Q: The target is a carbohydrate binding domain protein from Turicibacter: MPNYFIVQTGNDGMDRDCHEHNHHDRDCHCRCKHESQEPTRNCECQSSGELLDNPGFESFTAAEVPTDWTVTGTTASQISQGRVHSGQSAVRLSGNTTLTQTVDVSDDSRCYYEFSFFANAQGTGGPLTATVTFLPSNVVGLTIPIRSGDLPTGESIFSYYRGITSQAPAGTEQIEVRFVYGNAGIEAVNIDDVSLSVD

The starting nanobody, numbered sequentially along its chain, is: EVQLVESGGGLVQPGGSLTLSCAASGFTFSTSEMAWYRQAPGKKRELVAGIDKYGIAYYMDSVKGRFTISRDNAKNSVYLQMNSLRAEDTAVYYCAAGDLSGDDLRFYWGQGTLVTVSS

Every structure and binding outcome here comes from computation rather than experiment.

The first trial pairs D103->Q with F107->Q in the binder's CDR3. D103 lies against target I79, S80 and Q81 and hydrogen-bonds to S80, Q81 and Q122, while F107 rests on target Q122, G123, I186 and E187. Should the pair go into affinity maturation?

A: No; it is predicted to undermine binding severely, so the starting design remains the template. The variant has no reliable pose, and the two substitutions' effects cannot be separated.

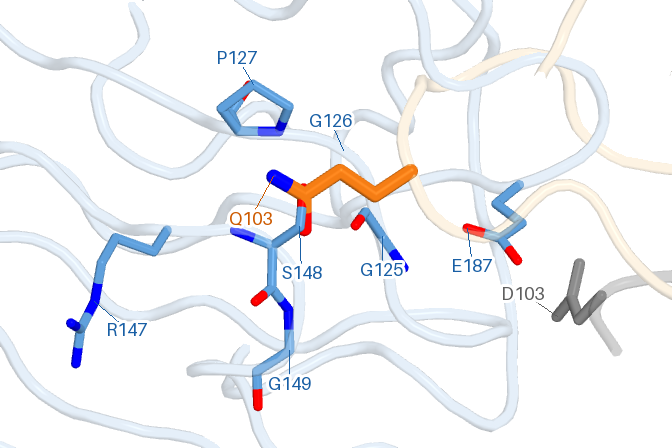
D103->Q overlaid on the template's pose near target R147, S148 and E187, with the old side chain gray, the new one orange and target residues blue. Dashes in these pictures mark polar contacts in a single prediction; the text counts only contacts that most of the models share.

Q: Briefly, what does F107->A alone do to binding, taking that ring away from target Q122, G123, I186 and E187?

A: It greatly impairs predicted binding. The new contacts are uncertain, but alanine's methyl group is probably too small to cover that patch.

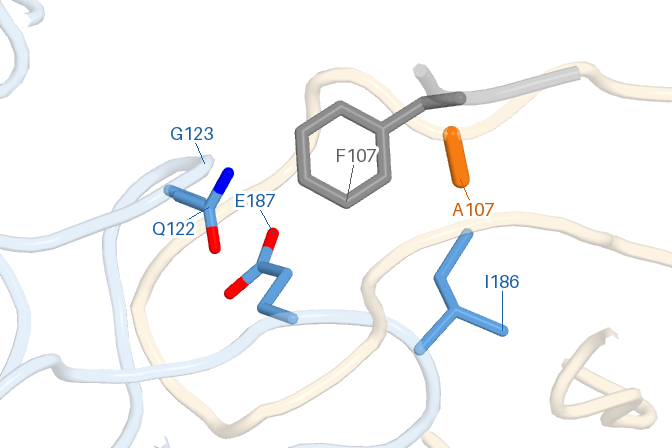
F107->A overlaid on the template's pose, with target Q122, G123, I186 and E187.

Q: Next come D104->Q and F107->L. Besides F107's patch, this involves a salt bridge from binder D104 to target R83, near the like-charged E155. Where does the variant stand relative to the template?

A: Behind it in predicted binding, with no dependable pose. Glutamine gives up the charge and leucine the flat aromatic face; either loss could matter.

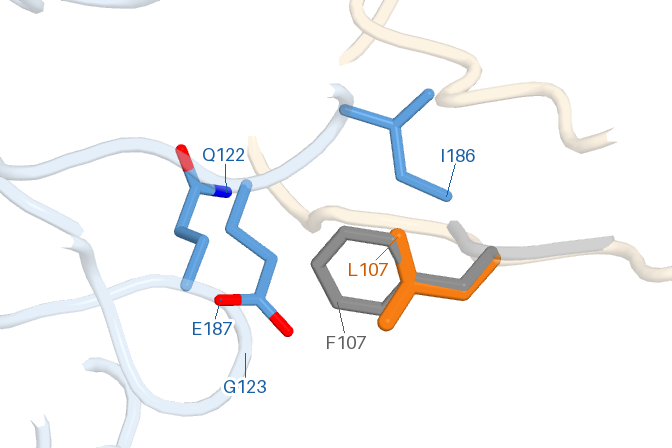
F107->L overlaid on the template's pose, with target Q122, G123, I186 and E187.

Q: G98 in CDR3 only grazes target I186. Does the G98->Y variant bind more or less avidly than the template?

A: Far less avidly, by prediction, and its placement is unresolved. There may be no room for a ring, or the loop may need glycine's backbone freedom.

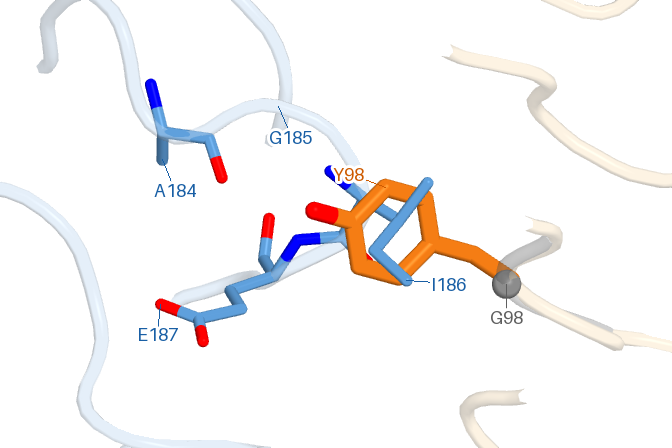
G98->Y overlaid on the template's pose, beside target A184 through E187.

Q: In CDR2, Y54 has no steady target contact, while Y58 lies on target G95, N96 and G185 and hydrogen-bonds to the G185 backbone. Do Y54->R and Y58->F together improve recognition?

A: No, predicted recognition worsens, and no clear pose emerges. Losing the Y58 hydroxyl could cost that hydrogen bond, but the added arginine may also contribute.

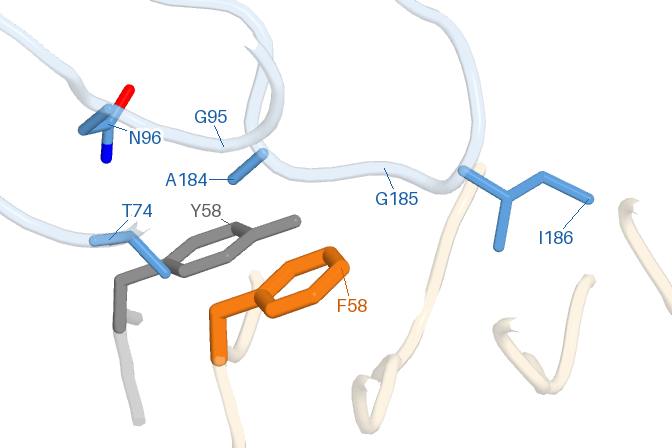
Y58->F beside target G95, N96 and G185.

Q: D104->R reverses the binder's charge next to target R83 and E155. Is it predicted to strengthen or weaken binding?

A: To weaken it sharply. With no trustworthy pose, the inference is that trading a salt bridge for repulsion from R83 outweighs any attraction to E155.

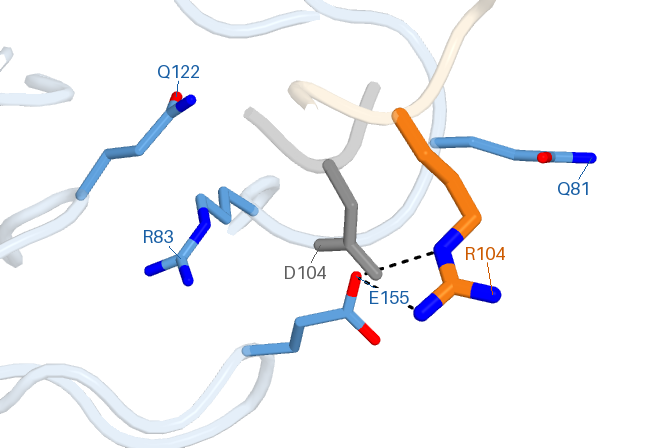
D104->R with target Q81, R83, Q122 and E155.

Q: Y58->E replaces the ring on target G95, N96 and G185, and A96->V enlarges a CDR3 residue touching target I186. Should these go into affinity maturation?

A: No; they are expected to undermine binding. The geometry is uncertain, and lost packing at binder position 58, crowding at 96, or both could be responsible.

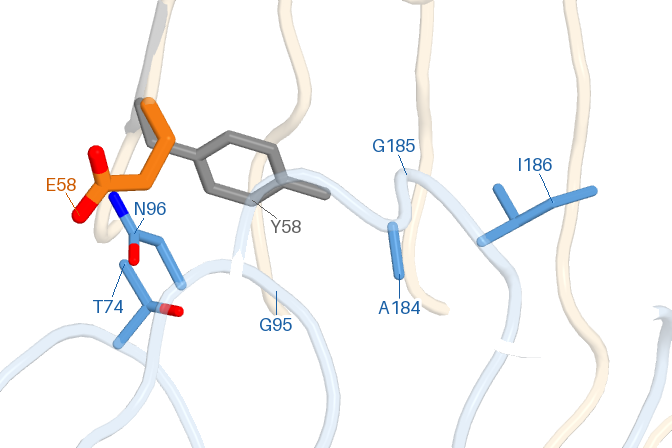
Y58->E overlaid on the template's pose, with target G95, N96 and G185.

Q: And A96->L alone, at that same contact with target I186: its effect on binding, briefly?

A: A large predicted impairment, with no settled pose. Alanine already reaches I186, so leucine probably takes space the target's side chain needs.

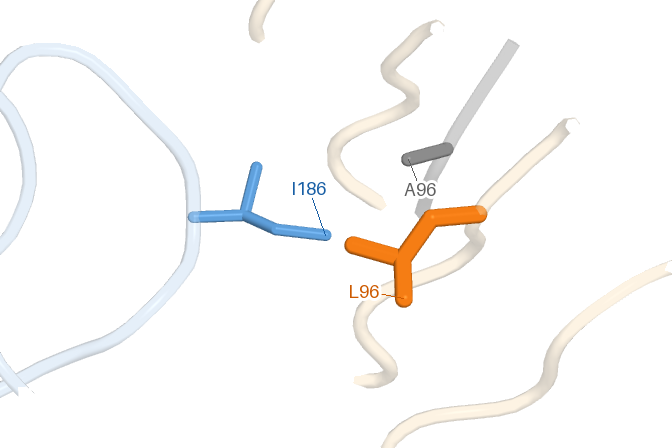
A96->L next to target I186.

Q: In CDR3, L100 leans on target R92, and L105 on target Q122 and E187. Where does a variant with L100->Y and L105->I stand against the template?

A: Far ahead in predicted binding, and it becomes the template. Y100 packs against target R92 and S94, hydrogen-bonds to the backbone of I186 and E187, and bonds through its own backbone to R92. I105 touches target R92 and Q122, with a backbone hydrogen bond to Q122. Elsewhere, binder Y54 meets target T75, and binder M60 leaves target N183. Tyrosine's ring and hydroxyl plausibly suit a site offering both packing and exposed backbone, though neither substitution is tested alone here.

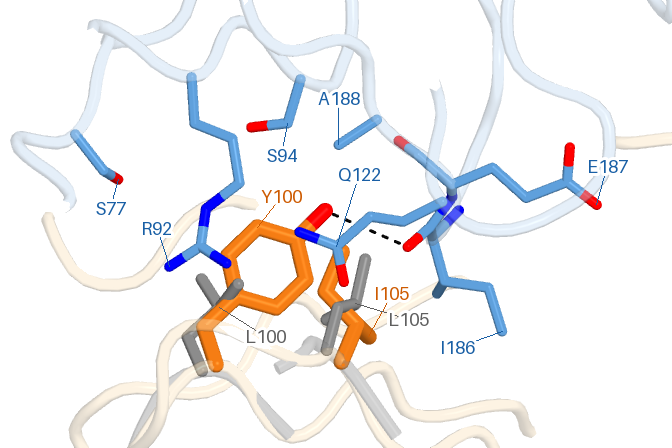
L100->Y and L105->I among target R92, S94, Q122, I186 and E187.

Q: Y100->R replaces that tyrosine, which spans target R92, S94 and the I186 and E187 backbone. Is binding more or less avid than the new template's?

A: Much less avid in the prediction. No pose is convincing, but arginine lacks the ring and would likely bring positive charge close to target R92.

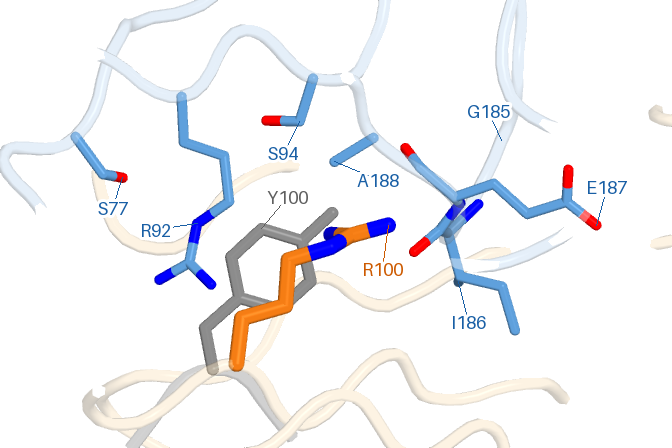
Y100->R overlaid on the template's pose, with target R92, S94, I186 and E187.

Q: D52 in CDR2 sits against target T74 and T75, hydrogen-bonding to the T75 backbone. Does D52->K improve recognition?

A: No, modelled recognition worsens greatly, leaving the contacts undefined. Lysine is longer and cannot accept a hydrogen bond as aspartate does, which may explain it.

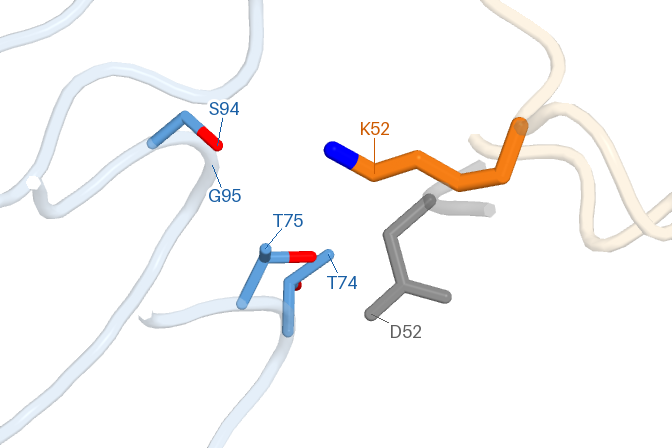
D52->K near target T74, T75, S94 and G95.

Q: Y100->I puts a branched aliphatic side chain where tyrosine meets target R92, S94, I186 and E187. Is it predicted to strengthen or weaken binding?

A: To weaken it greatly, with no reliable placement. Isoleucine presumably cannot replace tyrosine's reach or hydroxyl. Since binder I105 is still present, Y100 appears important in its own right.

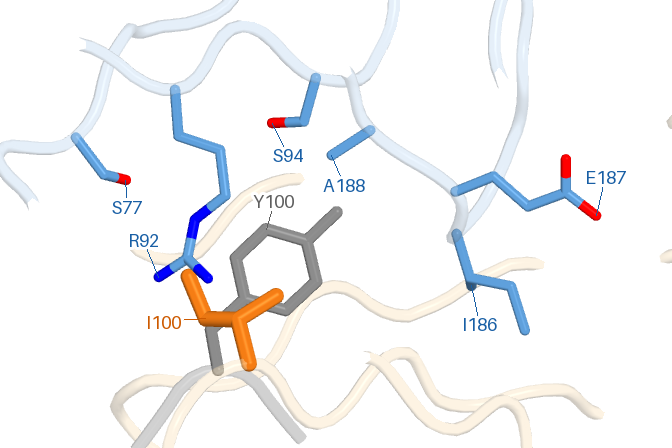
Y100->I overlaid on the template's pose, with target R92, S94, I186 and E187.

Q: Binder F107 still covers target Q122, G123, I186 and E187. Should F107->I go into affinity maturation?

A: No; computed binding falls steeply. The pose is uncertain, but hydrophobicity alone seems insufficient without phenylalanine's shape.

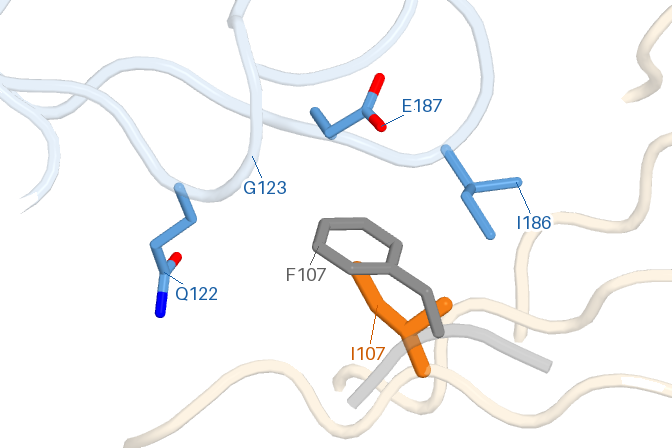
F107->I with target Q122, G123, I186 and E187.

Q: Briefly, what about F107->A at that patch, now with binder Y100 and I105 present?

A: It again impairs predicted binding severely and yields no clear pose. The improved CDR3 apparently cannot make up for the missing ring.

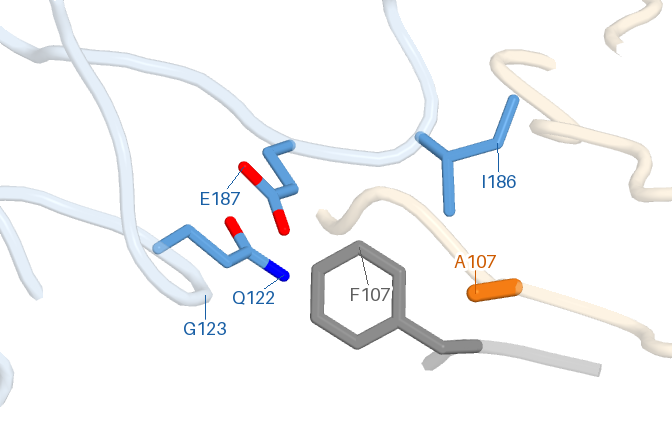
F107->A with target Q122, G123, I186 and E187.

Q: A35 in CDR1 just brushes target I186. Where does A35->V stand relative to the template?

A: Far behind in predicted binding. Its contacts cannot be assigned, but valine's branch may crowd target I186 or disturb the nanobody's own packing. A light contact need not mean spare room.

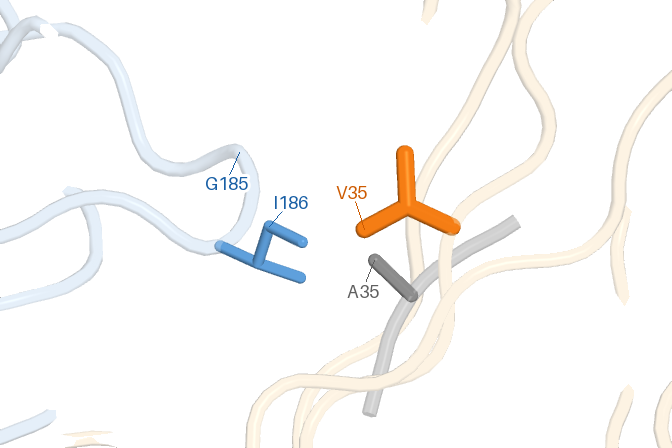
A35->V beside target G185 and I186.

Q: E33 in CDR1 hydrogen-bonds to target S94 in the template. Does the E33->R variant bind more or less avidly?

A: More avidly, by prediction, so it becomes the template. R33 hydrogen-bonds to the backbone of target A184 and G185 and lies against I186. Binder L47 and Y58 gain contact with target A184. Meanwhile, binder L47 leaves target N183, Y54 leaves target T75, and K53 loses a salt bridge to target E64. Arginine probably fits because it can donate hydrogen bonds to backbone carbonyls, which glutamate cannot.

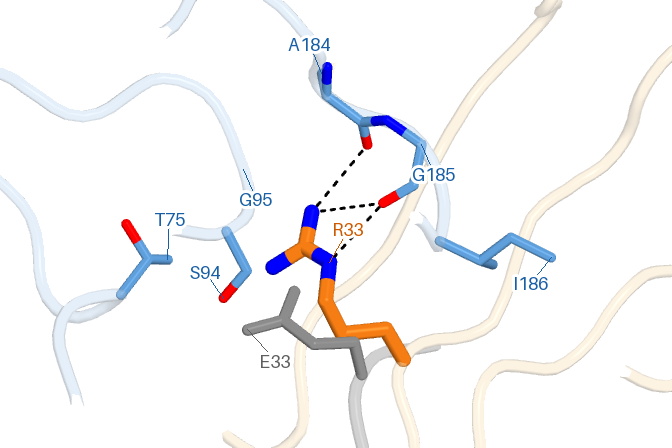
E33->R with target S94, A184, G185 and I186.

Q: Binder Y54 now touches target T74, while Y100 rests on target R92, S94 and I186 and bonds to the I186 and E187 backbone. Do Y54->R and Y100->P improve recognition?

A: No, predicted recognition worsens. R54 still touches target T74, but P100 scarcely reaches target R92. Binder D52 and I56 gain contact with target T74, and D104 bonds to target Q122. However, binder G102 loses its bond to target R92, and D103 its hold on target I79 and S80. This suggests proline both removes contacts and shifts CDR3, although its share is not isolated.

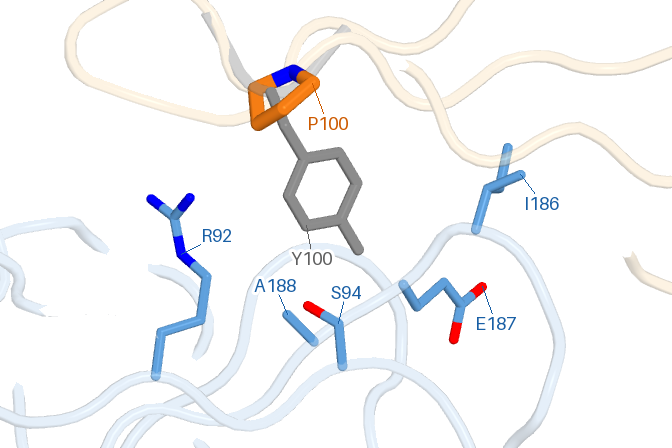
Y100->P with target R92, S94, I186 and E187.

Q: D104->Y replaces the salt-bridge partner of target R83, and F107->W enlarges the ring on target Q122, G123, I186 and E187. Is the pair predicted to strengthen or weaken binding?

A: To weaken it severely, with no dependable pose. The lost charge, the extra bulk, or both may be the cause.

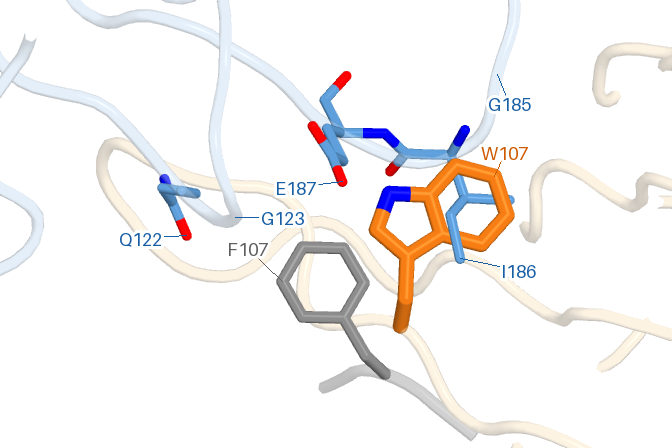
F107->W overlaid on the template's pose, with target Q122, G123, I186 and E187.

Q: Which design ranks highest overall?

A: The one carrying E33->R, L100->Y and L105->I, with a confidently modelled interface and predicted binding far above the start. Its sequence is: EVQLVESGGGLVQPGGSLTLSCAASGFTFSTSRMAWYRQAPGKKRELVAGIDKYGIAYYMDSVKGRFTISRDNAKNSVYLQMNSLRAEDTAVYYCAAGDYSGDDIRFYWGQGTLVTVSS

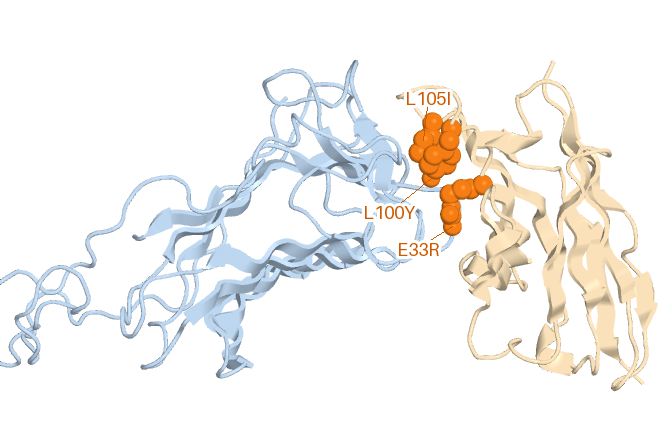
The whole final complex, with the target pale blue, the binder pale orange and the side chains that differ from the start as orange spheres.

Q: What does this target want from a binder?

A: The predictions favor surrounding target I186 while hydrogen-bonding to the backbone of its loop, A184 through E187. Binder R33, Y100 and framework Y37 supply those bonds, and R33, Y100, F107 and framework W109 pack around I186. That points to a long hydrogen-bond donor at 33, tyrosine at 100 and phenylalanine at 107, where every variant with a replacement ranks lower.

Around this core, they favor an acidic D104 facing target R83, D103 bonding to the backbone of target S80 and Q81, and I105, in company with Y100, against target R92 and Q122. In CDR2, they favor keeping D52 near target T75 and Y58 on target N96 and A184. The evidence for binder positions 58, 103 and 105 comes only from contacts and paired substitutions.

They disfavor extra bulk at binder A35, A96 and G98, which probably need to stay small around target I186, and positive charge at binder positions 52, 100 and 104.